# A minibinder against acylphosphatase

The target is a bacterial acylphosphatase: MKVLHCIVKGRVQGVGFRYFVMDEARQLNVNGWVRNLPDGDVELEAAGEKEDLENLLVRVRQGPILSRVDQVLSDWREGEAPSEGSSWGVEYRF

The starting binder is: ETIDADLDDDDLVDYVYYAAGLLARAGLVRPGDDPIAVEVLGPAPPRPGAPPVPRYRYRIVVTYRASPPLRRAARRVRRRLRAAAAR

Here is the predicted structure of the unmutated complex.
């Protein structure tokens, strides 16, 4: 299994992006989290089979209807589980 | 459809836009419709963790077409909206 980490830049907060990611991740049966960052970016991390994560990344690059995704910074590692994310519990988990 | 959820302001905005997008993509609403009404029911407990942000209990009323040819799409959208609200 692999872990995908993304920073998503653009008009990506307040447009349904986090719920969009959760819905896509559930359909792909990958586990992880997504959160808004203070600088206006969206951060996510997901664990699963590489093919499923590649499909998730395609959807993340598209974004929901009202978003504008300018850039996705992606990083891959080996692993079976996402990092724990924010210690504050502000992320959406899936 | 009526959904109760405890959300902060950013969550609420994000949810409303997500719901509107699902309804539009499924053909359950038309341009110019106002399918989502939000009522504040009261304060909600803070989310565990820091920093705490104000949260409220919302009643989200989602209105969409569910005529016989649209019933399957409407059921699928309802399931997604409920699942999203339950996180």
């Amino acid at each position: 299994m692999k872990v995908l980490h993304c920073i998503v830049k653009g008009r990506v907060q307040g447009v349904g992006f986090r719920y969009f990611v959760m819905d896509e991740a559930r359909q792909l049966n990958v586990n992880g989290w997504v959160r808004n960052l203070p600088d206006g970016d969206v951060e996510l991390e997901a664990a699963g089979e590489k093919e499923d994560l590649e499909n998730l990344l395609v959807r993340v690059r598209q974004g929901p209807i009202l978003s504008r995704v300018d850039q996705v910074l992606s990083d891959w590692r080996e692993g079976e589980a996402p990092s724990e994310g924010s210690s504050w519990g502000v992320e959406y988990r899936f | 459809e009526t959904i109760d959820a405890d959300l902060d302001d950013d969550d609420l905005v994000d949810y409303v836009y997500y719901a509107a997008g699902l309804l539009a993509r499924a053909g359950l609403v038309r341009p110019g419709d106002d399918p989502i009404a939000v009522e504040v029911l009261g304060p909600a407990p803070p989310r565990p963790g820091a920093p705490p942000v104000p949260r409220y209990r919302y009643r989200i009323v989602v209105t969409y077409r569910a005529s016989p040819p649209l019933r399957r799409a409407a059921r699928r959208v309802r399931r997604r909206l409920r699942a999203a609200a339950a996180r």

Every structure and every verdict on binding here comes from a computed prediction, not a measurement.

## The binder's first helix and its loops

L22R/A50Y puts a positive charge in the binder's first helix and an aromatic ring in a loop. The starting design has no reliable placement on the target, so neither Leu22 nor Ala50 has contacts we can assign. From what the model says, the pair likely diminishes binding. The variant cannot be placed either, and the starting design remains the current lead.

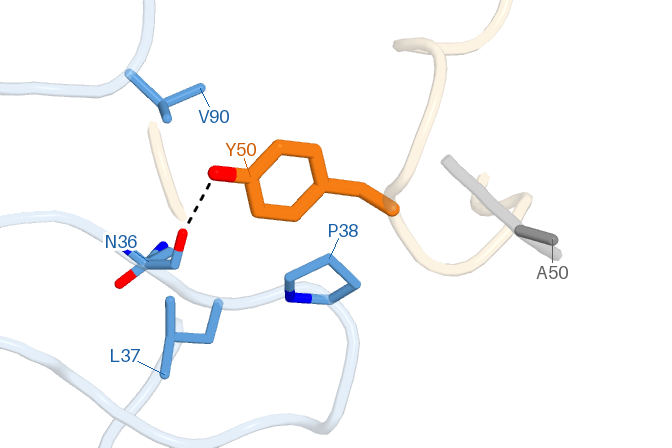
A50Y near target Asn36, Pro38 and Val90, with the old binder overlaid on the new pose, the old side chain gray, the new one orange and target residues blue. Each close-up shows one of several predicted models, with close polar atoms joined by dashes; a bond that most other predictions lack is treated as absent in the text.

L22H changes the same helical leucine alone, this time to a polar ring. The change is predicted to hurt binding. Histidine generally supports a helix less well than leucine, which may matter, but there are no dependable contacts to consult.

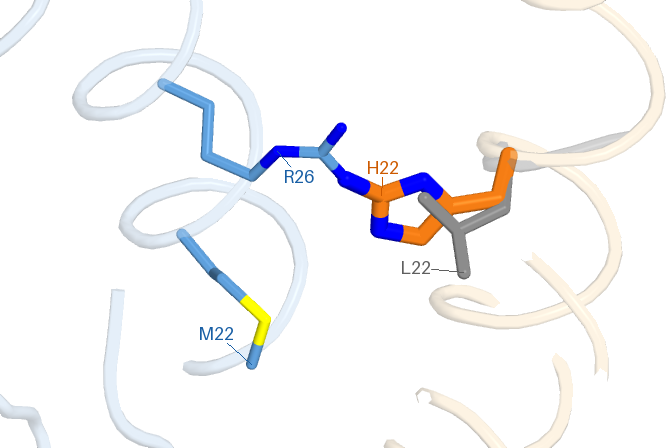
L22H beside target Met22 and Arg26, with the old binder overlaid on the new pose.

D14H removes a negative charge from the first helix. Given this mutation, the variant is expected to fall short of the current lead in binding. Its docking stays uncertain, so we can only suspect that the carboxylate is useful.

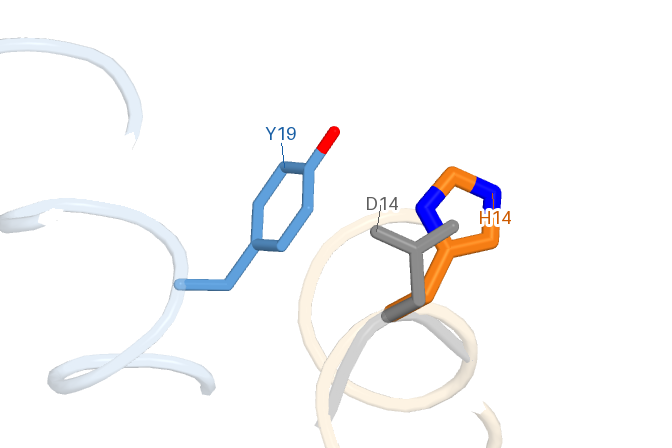
D14H beside target Tyr19, with the old binder overlaid on the new pose.

One residue earlier, V13H trades a compact hydrophobic side chain for a larger, more polar one. Predicted recognition of the target is poorer. The position may prefer something small and nonpolar, though no trustworthy pose supports that reading.

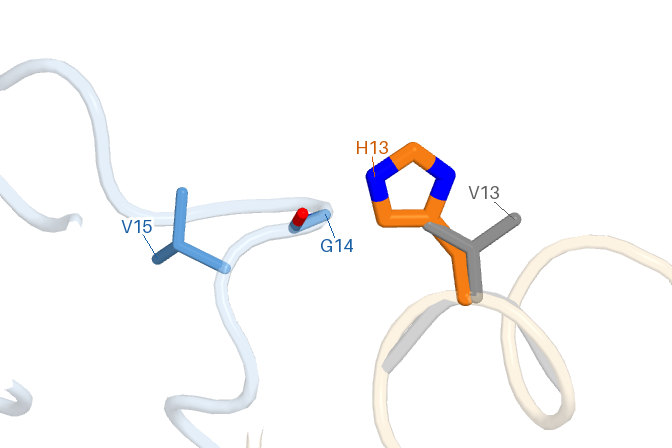
V13H with target Gly14 and Val15.

D11E/G21N lengthens an acid and gives a glycine position an amide side chain, both in the first helix. The variant is modelled to engage the target less strongly than the current lead does. Its placement is unresolved, and either mutation could be responsible.

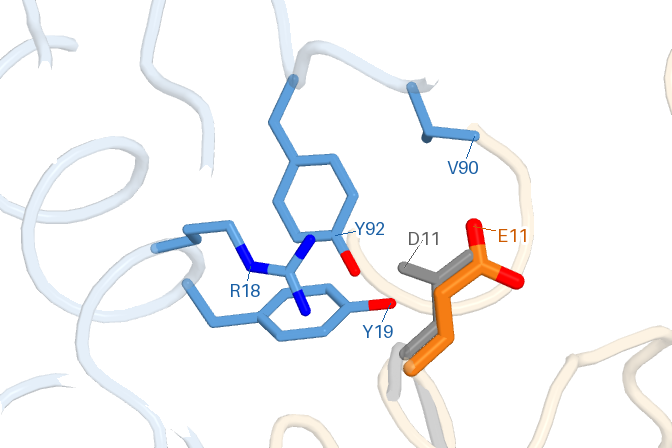
D11E with target Arg18, Tyr19, Val90 and Tyr92.

Y15W enlarges an aromatic residue on the same helix. Introduced into the current lead, it loosens predicted binding. The indole may be too bulky, but the complex is too uncertain to point to a clash.

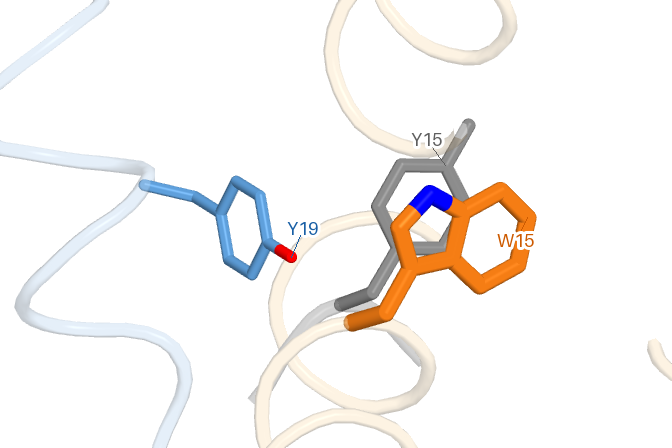
Y15W beside target Tyr19.

V13L/D14L replaces the binder's neighbouring valine and aspartate with leucines. According to the model, this likely weakens binding. Again no firm pose emerges. Loss of the Asp14 charge would fit both this result and D14H, although the larger residue at position 13 could also contribute.

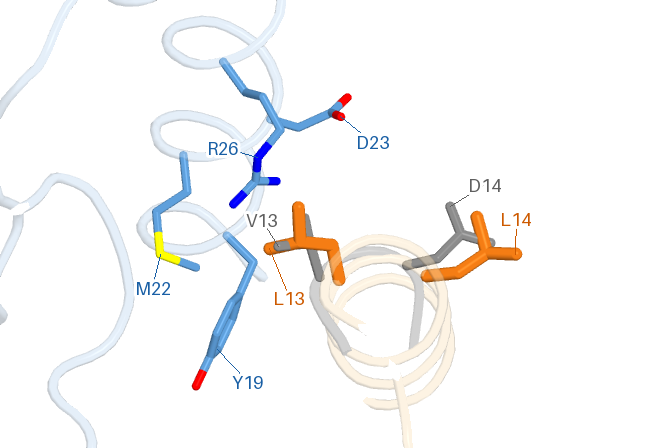
V13L/D14L near target Tyr19, Met22, Asp23 and Arg26, with the old binder overlaid on the new pose.

V13Q/Y18H makes the first helix more polar, with an amide in place of valine and an imidazole in place of tyrosine's phenol. The change hurts computed binding. Lost hydrophobic surface is a plausible cause, with no reliable contacts to confirm it.

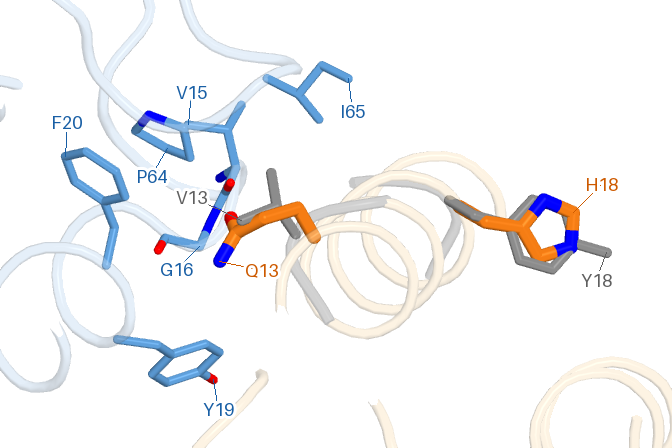
V13Q/Y18H near target Val15, Tyr19, Phe20 and Ile65, with the old binder overlaid on the new pose.

R47N/R87Y removes two of the binder's loop arginines, one at the very end of the chain. This variant is expected to roughly equal the current lead in binding. It still finds no definite seat on the target, and neither mutation is carried forward.

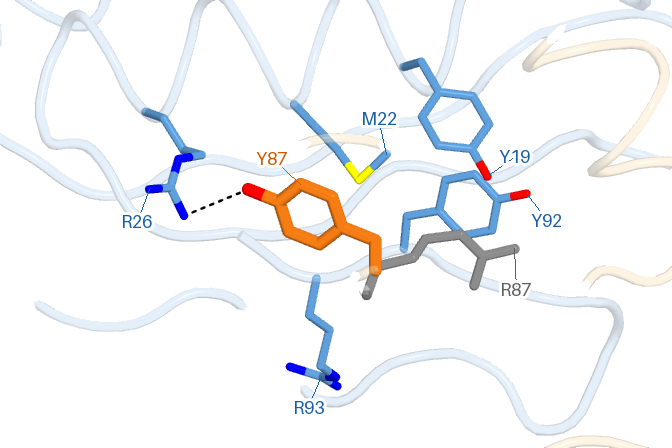
R87Y with target Tyr19, Met22, Arg26 and Tyr92.

## Along the target helix

Y18F removes just the hydroxyl from the binder's Tyr18, whose contacts in the starting design are unknown. Predicted recognition of the target is far better, and this variant becomes the current lead. The complex now has a well-defined pose, with binder Phe18 lying against Tyr19, Phe20 and Asp23 of a target helix. That largely aromatic patch probably suits a bare ring, whereas a hydroxyl might crowd it or be buried without a hydrogen-bond partner.

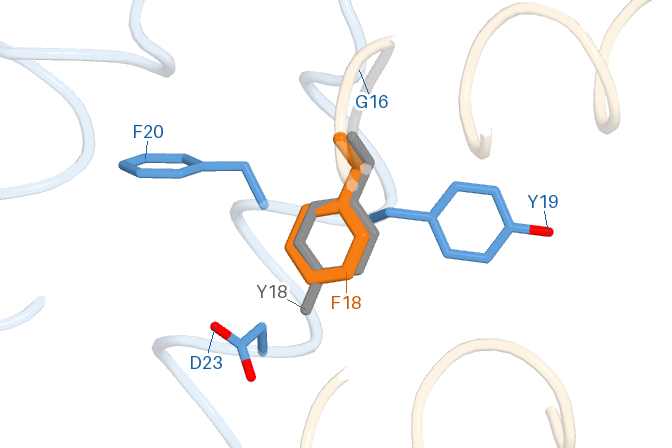
Y18F with target Gly16, Tyr19, Phe20 and Asp23.

R47K/R80E combines a conservative loop swap with a charge reversal in the binder's second helix. Binder Arg47 only grazes target Gly89, while Arg80 rests against target Asp23 and forms a salt bridge with it. The variant is predicted to engage the target far less strongly than the current lead does, and the defined pose is lost. Repulsion between Glu80 and target Asp23 is the natural suspect, though the pair does not isolate it.

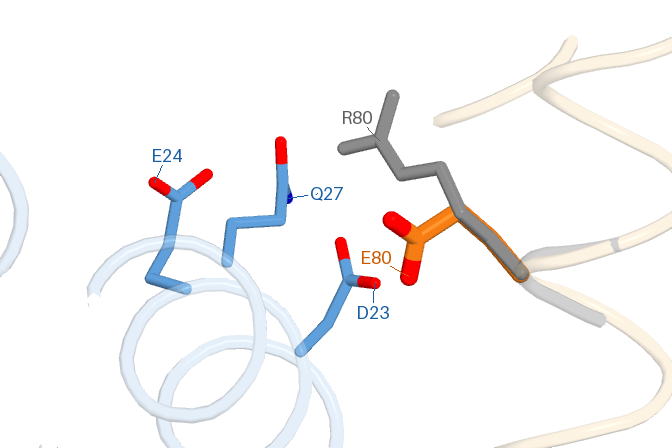
R80E near target Asp23, Glu24 and Gln27, overlaid on the earlier design's pose.

L22F puts a ring where binder Leu22 makes glancing contact with target Asp23. In the current lead, this mutation greatly loosens modelled binding and leaves the docking uncertain. So slight a contact hardly explains the loss. Since variants with arginine and histidine here also fare worse, leucine's shape may matter, perhaps for the binder's own packing.

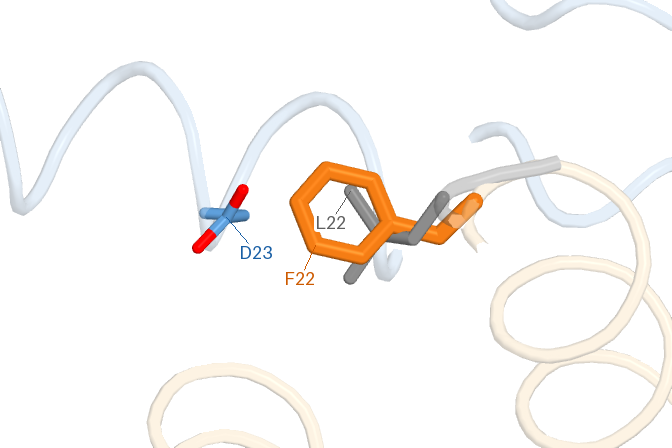
L22F beside target Asp23.

D10I/Y15E alters two first-helix contacts: binder Asp10 forms a salt bridge with target Arg18, and binder Tyr15 leans on target Tyr19. By the model's account, the pair likely diminishes binding severely. No reliable pose survives. Isoleucine cannot pair with arginine, and glutamate is a poor substitute for an aromatic face, so either could do the damage.

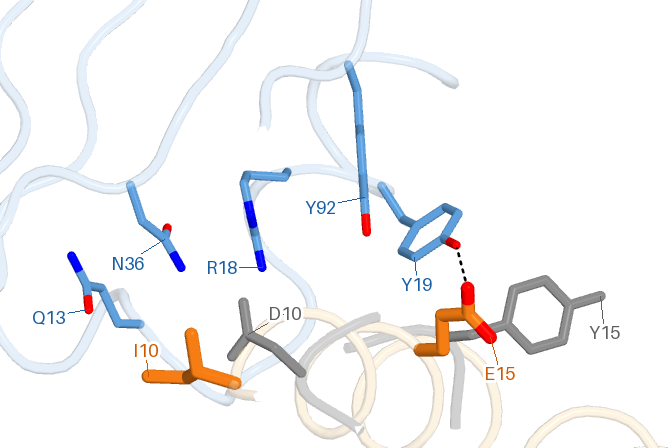
D10I/Y15E with target Gln13, Arg18, Tyr19 and Tyr92.

F18V shrinks the binder residue that sits against target Tyr19, Phe20 and Asp23. The change is predicted to hurt binding badly, and the binder can no longer be placed with confidence. Hydrophobicity alone seems insufficient: valine probably cannot reach across the patch, and its branched side chain is less comfortable in a helix.

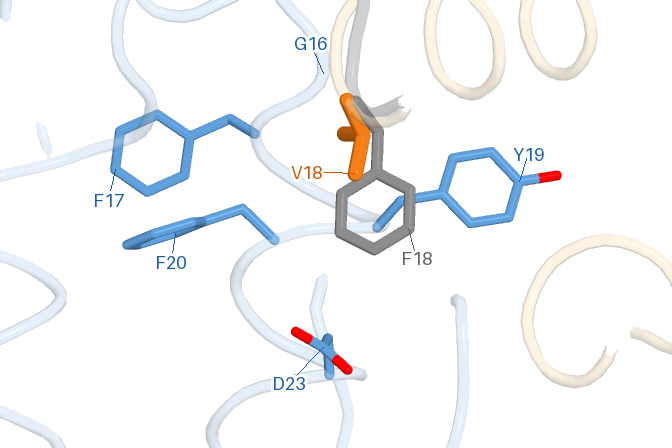
F18V near target Tyr19, Phe20 and Asp23, overlaid on the earlier design's pose.

## The target helix and its neighbouring loops

Y15F/Y17A trims two tyrosines in the binder's first helix. Tyr15 contacts target Tyr19, while Tyr17 lies across the target's loop residues Val15 and Leu66. Given these mutations, the variant is expected to surpass the current lead in binding, and both are carried forward. Phe15 keeps the contact with target Tyr19; Ala17 keeps target Val15 but no longer reaches Leu66. Binder Asp14 also loses its hydrogen bond to the backbone of target Arg18. These contacts do not explain the gain. A less polar ring at 15, or a smaller, helix-favoring residue at 17, might account for it.

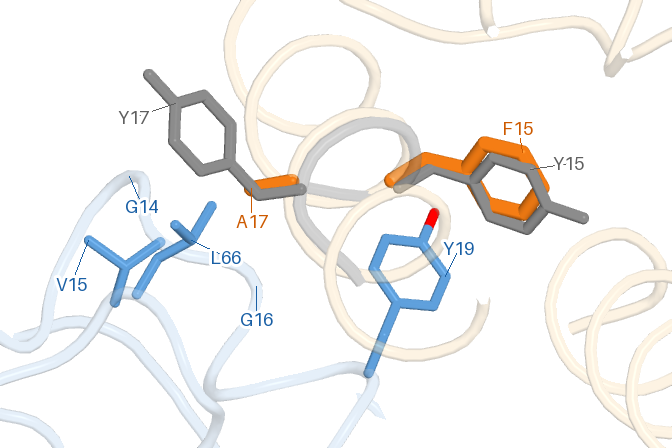
Y15F/Y17A with target Val15, Tyr19 and Leu66.

F18N/R80L changes both binder helices. Phe18 covers target Tyr19, Phe20 and Asp23, and Arg80 makes its salt bridge to that same Asp23. Computed recognition of the target is far poorer, with no convincing pose. The variant gives up both the aromatic ring and the charge pair, which fits the earlier losses at these positions without telling us which costs more.

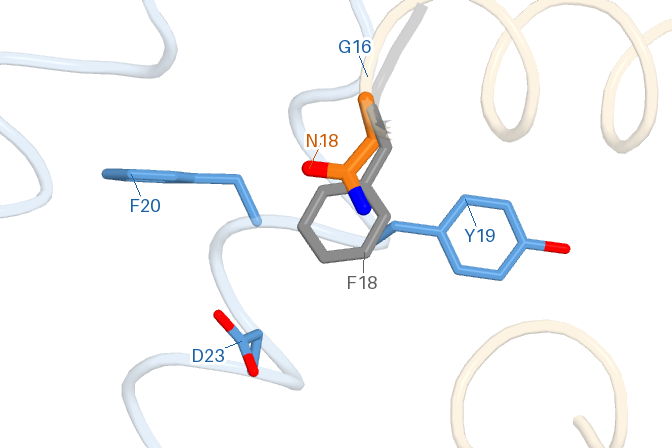
F18N near target Tyr19, Phe20 and Asp23, overlaid on the earlier design's pose.

A20L/A24L enlarges two alanines a turn apart on the first helix. Binder Ala20 has no consistent target contact, and Ala24 just brushes target Ile65. The variant is modelled to engage the target more strongly than the current lead does, and takes its place. Leu20 now nestles against target Leu66, while Leu24 lightly touches Ile65 and Leu66. The hydrogen bond from binder Asp14 to the target Arg18 backbone also returns. The longer side chains probably help by reaching this hydrophobic loop; Leu20 makes the firmer contact, but neither mutation is tested alone.

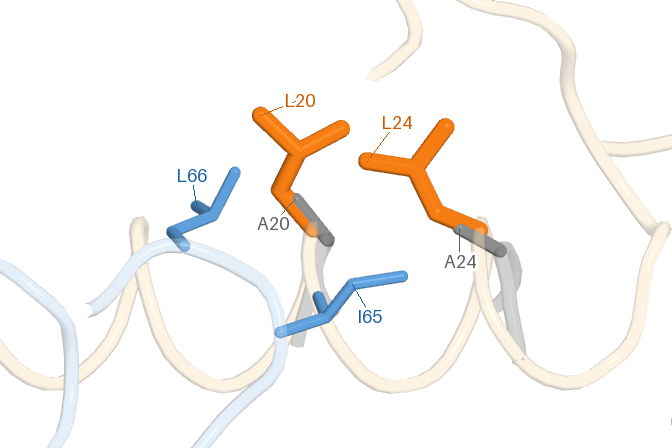
A20L/A24L with target Ile65 and Leu66.

D14L/A50S pairs a helix mutation with a loop mutation. Binder Asp14 hydrogen-bonds to the backbone of target Gly14, Val15, Gly16 and Arg18, sits against Gly16 and Tyr19, and forms a salt bridge with Arg18. Binder Ala50 merely skims target Trp88 and Gly89. Built into the current lead, the pair sharply loosens predicted binding and is not kept. The pose becomes unreliable, most likely because leucine's side chain can supply neither the hydrogen bonds nor the charge. A50S may contribute, but every variant that replaces Asp14 fares worse.

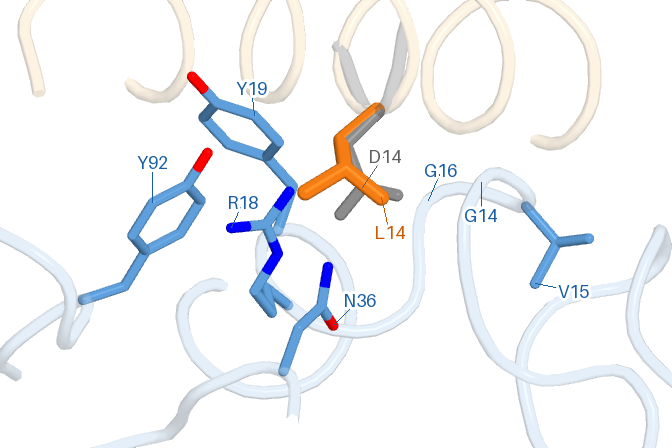
D14L near target Gly14, Val15, Gly16 and Arg18, overlaid on the earlier design's pose.

## The whole interface

The best design of the series carries Y15F/Y17A/Y18F/A20L/A24L. It has a confidently modelled interface and is predicted to bind far better than the start.

Its sequence is: ETIDADLDDDDLVDFVAFALGLLLRAGLVRPGDDPIAVEVLGPAPPRPGAPPVPRYRYRIVVTYRASPPLRRAARRVRRRLRAAAAR

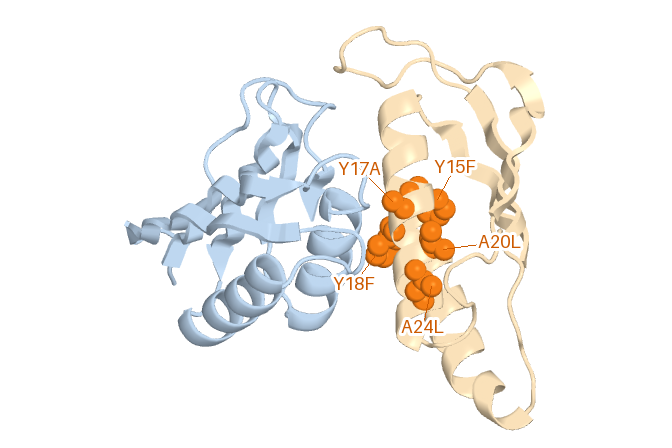
The final complex, with the target pale blue, the binder pale orange and side chains that differ from the start as orange spheres.

The predictions favor a binder helix that is acidic at one end, aromatic in the middle and aliphatic at the other. At the acidic end, Asp14 offers a carboxylate to the backbone where the target's Gly14 to Gly16 loop enters a helix, and both Asp14 and Asp10 pair with target Arg18. Nearby, binder Asp11 hydrogen-bonds to target Tyr92, and a compact Val13 fits against target Gly14.

In the middle, the clearest preference is phenylalanine at binder position 18, facing target Tyr19 and Phe20. Phe15 with a small Ala17 is favored as a pair, as are Leu20 and Leu24 beside the target's Ile65 and Leu66. From the second helix, Arg80 complements target Asp23, Arg76 hydrogen-bonds to target Gln27, and Ala84 meets target Tyr19. Binder Pro51 and Arg87 add packing against target Val90 and Met22, respectively, though none of these supporting contacts is tested in isolation.

The predictions disfavor replacing Asp14, putting a hydroxyl-bearing ring or a small side chain at position 18, and exchanging Leu22 for a ring. Histidine at 13 and tryptophan at 15 also fare poorly. With less certainty, since those mutations come in pairs, they argue against giving up the salt bridges made by binder Asp10 and Arg80.